Target, the FeoC domain-containing HTH-type transcriptional regulator from Sutterella sp. AM11-39: MSLLMDIQDYLRRYGTATQPELAQQFRTTFEMVEMVAETLRTKGKVRFTKVLPACASGACSGSCAQTPKHDEGKRVPVRVYEWIGTKP

Starting binder, a nanobody: QVQLVESGGGLVQAGGSLRLSCAASGFKGPPLISAWYRQAPGKEREWVAAISMSGGIIKYADSVKGRFTISRDNAKNTVYLQMNSLKPEDTAVYYCYVINERDYWGQGTQVTVSA

Backbone model:
């Protein structure tokens, strides 16, 4: 089973996944996930968006709100990959 | 059958350069993704660099950025790793890795960087 087919099947089955989720699931690097996802994107099967972590959205208790200036420009978006190919 | 054969390893002094090659044979076309990994004694295998089939997407591990360059020659179905400014911590067995219909690994080539 290839890493490319594994990531493709996962996204097709679950619809979306974050870059860290895929790296952990398949025991590979963020960079290799990006390489595979770009291959799938070129084939028209996947797209991505950058999303701030849920805690950064202010859904947490007041601690997130207490340091908005310090965190604003330093929050690291995560890539979320979305399956846009043929549905299962 | 599909084979990946690495070459170009050897002993070099710190600050020196080596060029690794990975010749691929038996594939039904160019590999979709080619990469180099390395494994130092007693350590886990570490990803080093990757290049797409077109050569348009190239990625490096932070530890080698600015010193290593991955490239490919599609006519020869060969992937290269140019290693400059080598350090003793670069000492490892370097493995070629290819993604196509399946994942393929080379046998590895030893790189030793002496102080």
């Amino acid at each position: 089973m290839s890493l490319l087919m594994d990531i493709q099947d996962y996204l097709r089955r679950y619809g979306t996944a974050t870059q860290p989720e895929l790296a952990q699931q398949f025991r590979t690097t963020f960079e290799m996930v990006e390489m595979v996802a770009e291959t799938l994107r070129t084939k028209g099967k996947v797209r991505f968006t950058k999303v701030l972590p849920a805690c950064a959205s202010g859904a947490c208790s007041g601690s997130c709100a207490q340091t908005p200036k310090h965190d604003e420009g330093k929050r690291v978006p995560v890539r979320v990959y979305e399956w846009i190919g043929t549905k299962p | 059958q599909v084979q990946l054969v690495e070459s170009g390893g050897g002993l070099v002094q710190a600050g020196g350069s080596l060029r690794l090659s990975c010749a691929a044979s038996g594939f039904k076309g160019p590999p979709l993704i080619s990469a180099w990994y390395r494994q130092a004694p007693g350590k886990e295998r570490e990803w080093v660099a990757a290049i797409s089939m077109s050569g348009g997407i190239i990625k490096y591990a932070d530890s080698v950025k600015g010193r290593f360059t991955i490239s490919r020659d599609n006519a020869k179905n060969t992937v290269y790793l140019q290693m400059n400014s080598l350090k003793p911590e670069d000492t490892a067995v370097y493995y070629c890795y290819v993604i196509n219909e399946r994942d393929y690994w080379g046998q590895g080539t030893q790189v030793t960087v002496s102080a």

Numbering runs sequentially along each chain. The site joins the target's N-terminus, around Ser2 and Leu3, to a helix displaying hydrophobic Met32, Met35 and Val36 beside acidic Glu31, Glu34 and Glu38. The nanobody's CDR3 meets the N-terminus, while CDR1, CDR2 and framework Trp47 cover the helix. The structures and binding effects described here are plausible, but they are computed predictions, not measurements. Each variant is built on the baseline, the best design so far.

Under I33N and D103L, predicted affinity drops sharply. Binder Ile33 lies against target Met35 and Val36, while Asp103 rests on target Ser2 and hydrogen-bonds to the Leu3 backbone. The variant has no reliable pose. Asparagine is polar for that greasy patch and leucine's side chain cannot accept a hydrogen bond, so either could be responsible.

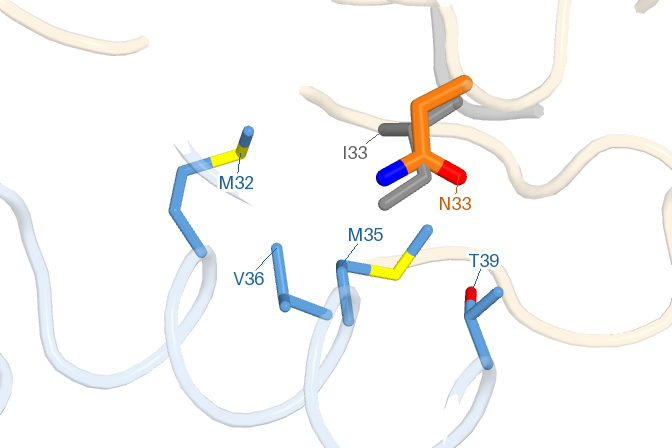
I33N overlaid on the earlier pose near target Met32, Met35, Val36 and Thr39, with the old side chain gray, the new orange and target residues blue. In every panel, a dashed line is a polar contact in that particular model; the text goes by what most predictions agree on, which may be fewer bonds.

Together, A35N, I51R and E101S greatly destabilize the modelled complex. Binder Ala35 sits against target Met32, whereas Ile51 and Glu101 only graze Met35 and Ser2, respectively. No convincing pose emerges, but a larger side chain at 35 may crowd the methionine.

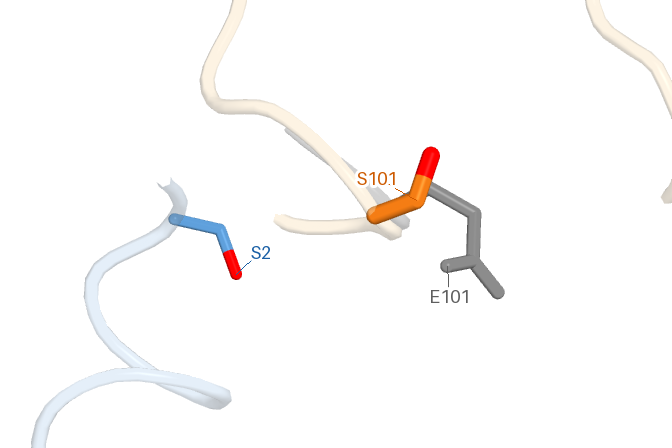
E101S beside target Ser2.

After N100A and R102T, the binder is predicted to hold the target more tightly than the baseline does. Both original CDR3 residues merely brush target Ser2. Ala100 makes no lasting contact, Thr102 brushes Met1 and Ser2, and binder Lys59 loses its packing against target Glu34. These contacts do not explain the gain, but both mutations enter the baseline.

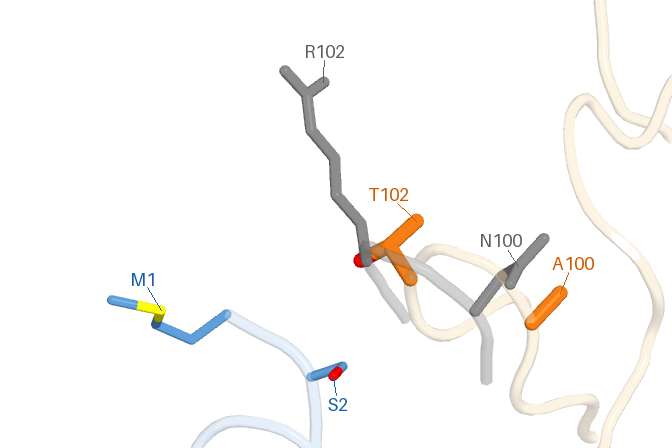
R102T and N100A near target Met1 and Ser2.

The interaction made by the I57S, I99L variant loses a great deal of computed strength. In CDR2, Ile57 leans on target Met35 and Glu38, while serine hardly reaches Met35. In CDR3, Ile99 covers target Leu3 and Leu4, while leucine keeps only Leu4. Thinner packing at both ends of the site probably matters in this background.

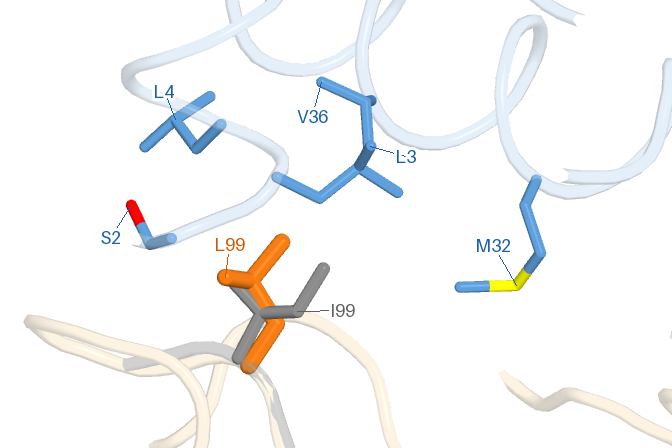
I99L among target Ser2, Leu3, Leu4, Met32 and Val36.

If I99W, T102Y and D103Y are introduced, the target is expected to find the binder a much looser partner. Three aromatic rings replace the residues facing target Met1 through Leu4, including the hydrogen-bonding Asp103. The binder finds no dependable placement, perhaps because CDR3 is now too bulky.

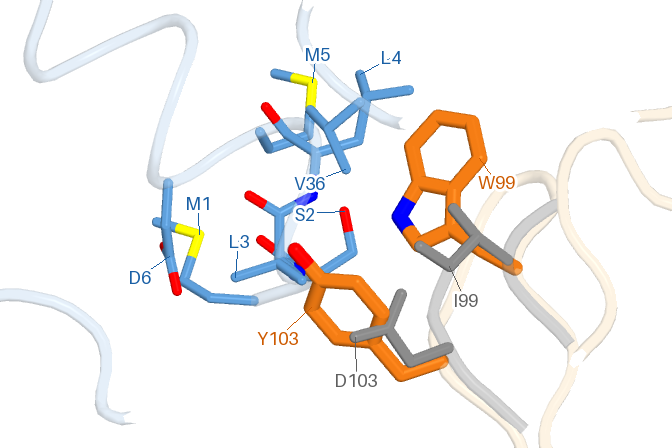
I99W and D103Y overlaid on the earlier pose, near target Met1 through Asp6 and Val36.

With A35I, K59E and Y97V, modelled affinity falls steeply and the pose becomes uncertain. Binder Ala35 and Tyr97 both contact target Met32 in the baseline, and Lys59 packs against Glu31 and forms a salt bridge with Glu34. Glutamate at 59 would face like charges, a plausible penalty that cannot be separated from the other two changes.

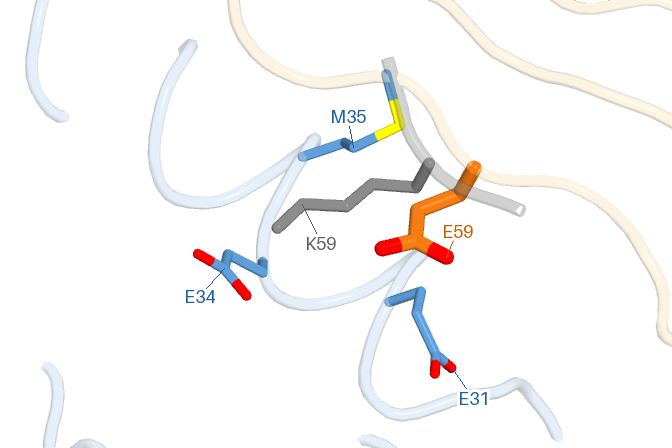
K59E near target Glu31, Glu34 and Met35.

The combination Y97I, T102P and D103N is predicted to destabilize the complex severely, leaving no trustworthy pose. It replaces the ring lying on target Met32, restricts the CDR3 backbone beside Met1 and Ser2, and neutralizes the aspartate bonded to Leu3. Asparagine can still accept a hydrogen bond, though usually a weaker one.

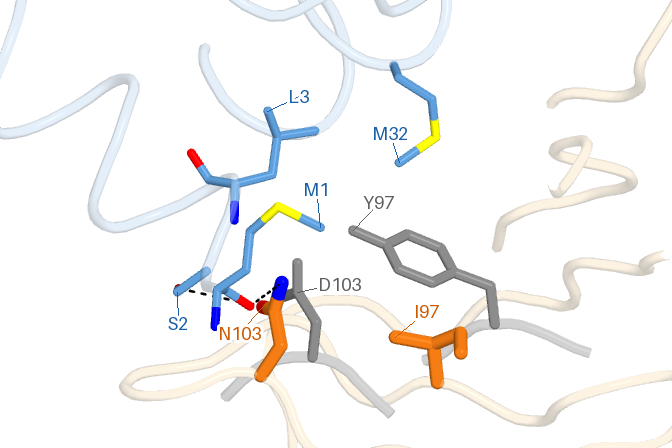
D103N and Y97I with target Met1, Ser2, Leu3 and Met32.

After M53P, I57S and I58T, the modelled binder grips more tightly than the baseline. Ser57 exchanges isoleucine's packing for a hydrogen bond to target Glu38. Pro53 and Thr58 lightly touch target Thr39 and Met35, where their predecessors made no stable contact. Binder Ile33 now reaches Thr39, and Lys59 regains its Glu34 packing and adds a salt bridge to Glu38, although Ala50 loosens from Met35.

I57S made no such hydrogen bond earlier, so its new neighbours may reposition CDR2. All three mutations are carried forward.

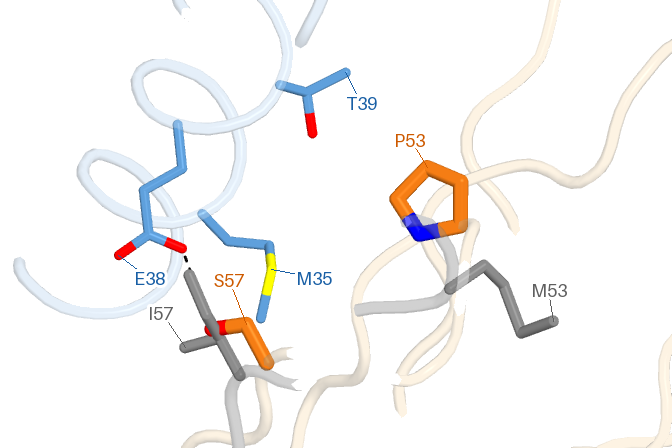
I57S and M53P beside target Met35, Glu38 and Thr39.

The P53Y, S57Q variant loses predicted binding strength against this baseline. Tyr53 has no persistent contact, and Gln57 only skims target Met35 and Glu38, without serine's hydrogen bond. Three other binder contacts disappear: Ile33 with Thr39, the Lys59 bridge to Glu38, and a hydrogen bond that the baseline makes from the Ala100 backbone to Ser2. Larger residues may disturb how CDR2 sits.

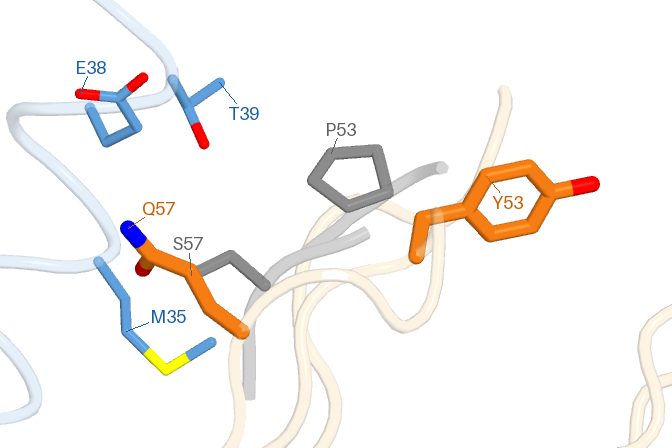
S57Q and P53Y beside target Met35, Glu38 and Thr39.

If S52W and I99E are made, the target should, by prediction, find a far looser partner. Binder Ser52 just touches target Met35, and Ile99 nestles against Leu3 and Leu4. No pose is well defined. Tryptophan may not fit, and burying a carboxylate against leucines is generally costly.

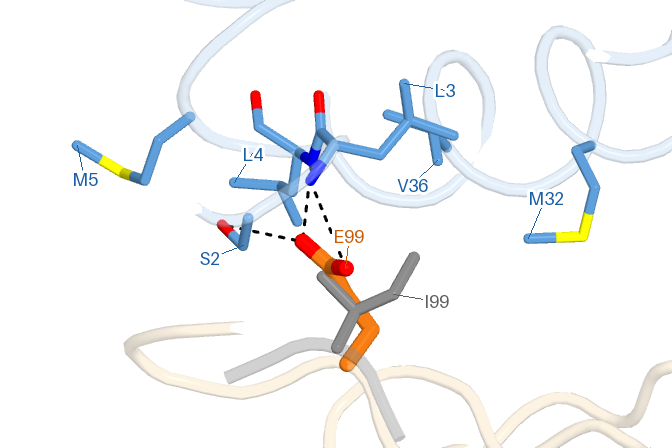
I99E near target Ser2 through Met5, Met32 and Val36.

Under A50Y and E101L, computed affinity declines sharply, with no settled pose. Binder Ala50 lies at the edge of target Met32 and Met35, and Glu101 grazes Met1 and Ser2. Light contact need not mean spare room, and tyrosine may collide with the helix.

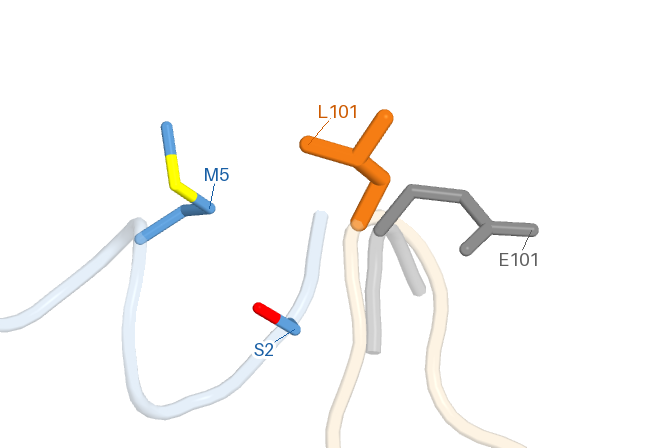
E101L overlaid on the earlier pose, near target Ser2 and Met5.

The pair A100Y and T102I destabilizes the predicted complex. Binder Tyr100 only brushes target Ser2, losing the backbone hydrogen bond made by Ala100, while Ile102 touches Met1 and Ser2 as faintly as threonine does. The added bulk earns no packing and may displace the loop.

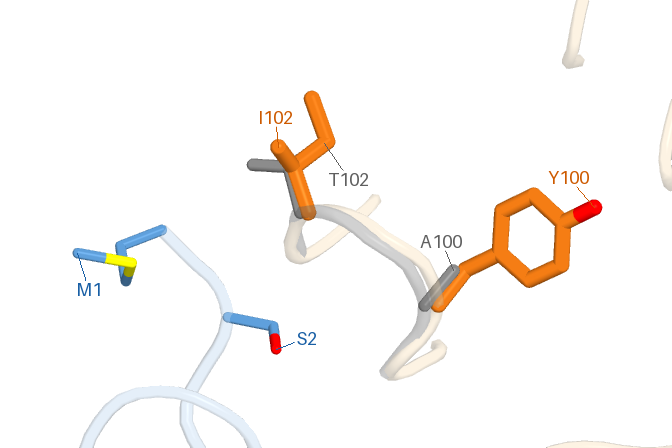
T102I and A100Y near target Met1 and Ser2.

After P30G, Y97N and I99L, the binder is expected to hold on more tightly than the baseline. Binder position 30 has no stable contact either way. Asn97 gives up tyrosine's contact with target Met32, but Leu99 now packs against Met32 as well as Leu4, releasing Leu3. Binder Ala50 returns to Met35, although framework Asp62 comes near the like-charged target Glu31.

Leu99 did not pack against Met32 while Tyr97 was present, so removing the ring may make room for it. The three mutations join the baseline together.

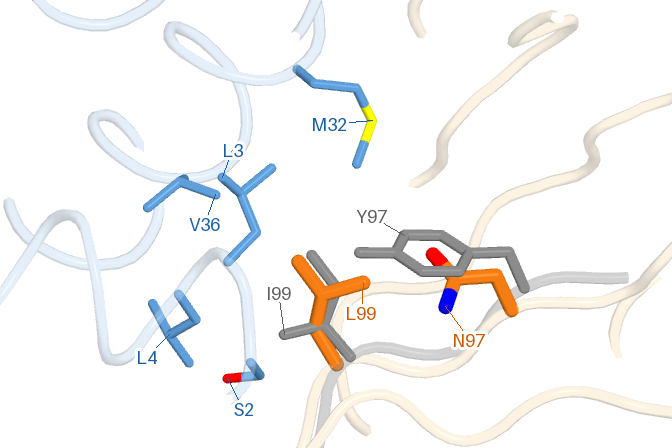
I99L and Y97N among target Ser2, Leu3, Leu4, Met32 and Val36.

The A35I, K59N, D103L variant loses much of its modelled strength and has no credible pose. Binder Lys59 bridges both target Glu34 and Glu38 in the baseline, which neutral asparagine cannot do. The variant also enlarges the residue against target Met32 and removes the hydrogen-bond acceptor facing Leu3, so there are three possible causes.

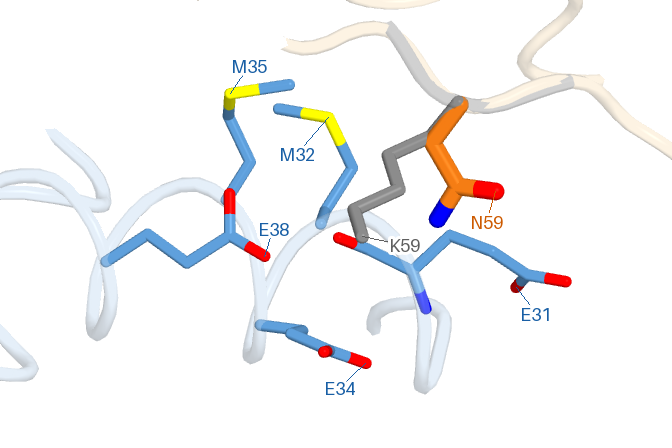
K59N overlaid on the earlier pose, near target Glu31, Met32, Glu34, Met35 and Glu38.

If S57Y, A100Y and D103A are built in, the target is predicted to find a much weaker partner. Each replaces a hydrogen-bonding residue: Ser57 bonds to target Glu38, the Ala100 backbone to Ser2, and Asp103 to Leu3. The pose is unresolved, possibly because both ends of the site are disturbed at once.

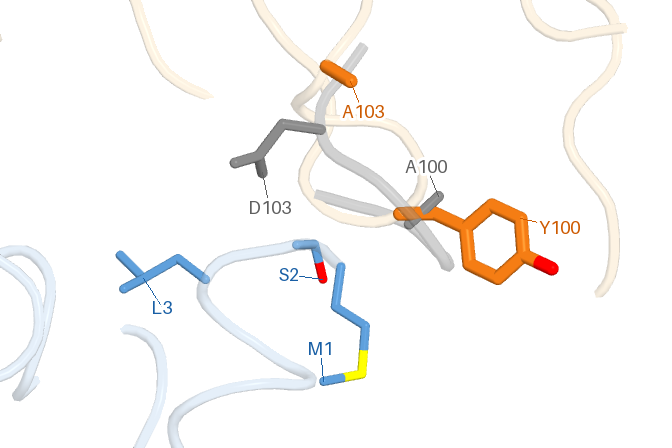
A100Y and D103A overlaid on the earlier pose, near target Met1, Ser2 and Leu3.

With S52T, K59N and T102S, predicted affinity plunges, and no clear pose remains. The serine and threonine swaps are conservative and affect only glancing contacts, with target Met35 and the N-terminus. Losing Lys59's salt bridges is therefore the likeliest cause, though it is not isolated.

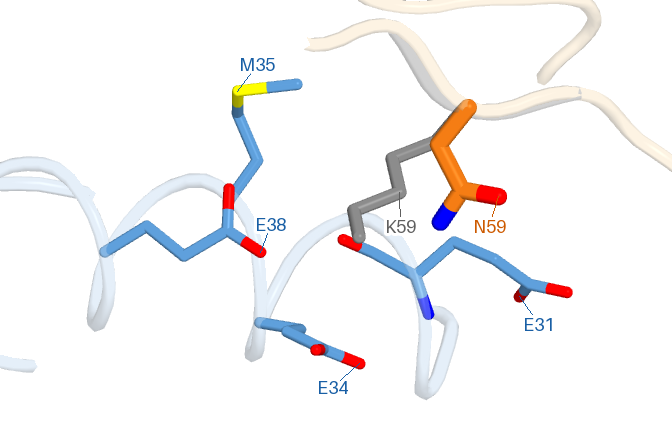
K59N near target Glu31, Glu34, Met35 and Glu38.

Combining A100S, E101T and D103Q strongly destabilizes the computed complex, which lacks a reliable pose. In the baseline, binder residues 100 and 101 hydrogen-bond to target Ser2 through their backbones, and Asp103 bonds to Leu3. The replacements are all polar, but the mutations remove two negative charges and may alter the loop shape those bonds need.

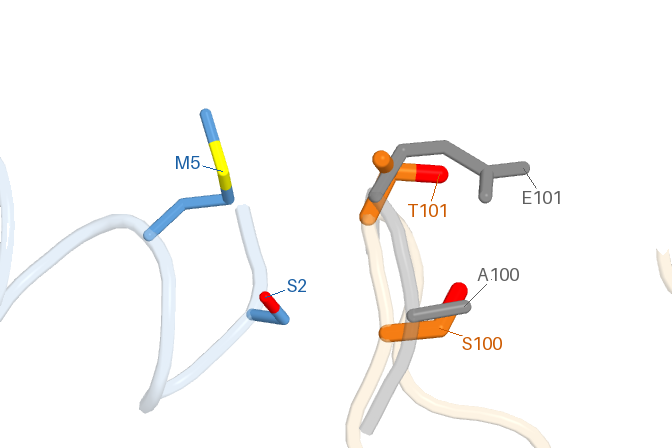
E101T and A100S near target Ser2 and Met5.

The best design carries P30G, M53P, I57S, I58T, Y97N, I99L, N100A and R102T. It has a confidently modelled interface and is predicted to bind far better than the starting nanobody.

Its sequence: QVQLVESGGGLVQAGGSLRLSCAASGFKGGPLISAWYRQAPGKEREWVAAISPSGGSTKYADSVKGRFTISRDNAKNTVYLQMNSLKPEDTAVYYCNVLAETDYWGQGTQVTVSA

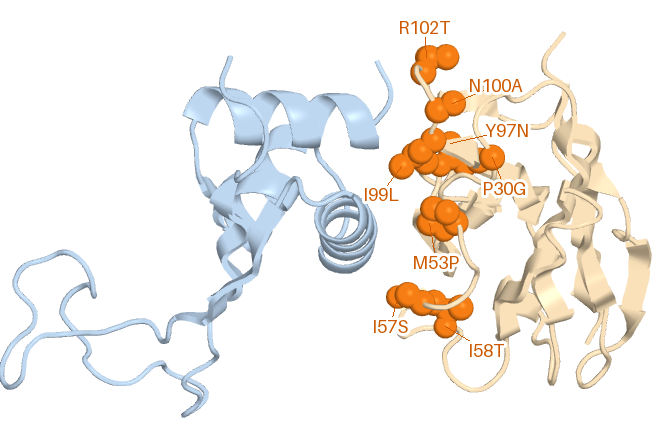
The whole final complex, with the target pale blue, the binder pale orange and side chains that differ from the start as orange spheres.

The predictions favor a snug hydrophobic centre with polar anchors on either side. Binder Ile33 and Trp47, with small alanines at 35 and 50, cover the surface around target Met32 and Met35. Position 99 suits an aliphatic side chain against target Leu4, with leucine favored in a background that includes Asn97.

The target's acidic edge favors positive Lys59 for Glu34 and Glu38, and a small hydroxyl at 57 for Glu38, in the company of Pro53 and Thr58. At the N-terminus, the predictions favor compact residues at binder positions 100 and 102, backbone hydrogen bonds to target Ser2, and Asp103 facing the Leu3 backbone.

They disfavor replacing Lys59 or Asp103, enlarging the central alanines, putting polar residues at 33 or 99, and introducing aromatic rings into CDR2 or at 99 through 103. Every mutation is tested alongside others, so these preferences are inferences from combinations.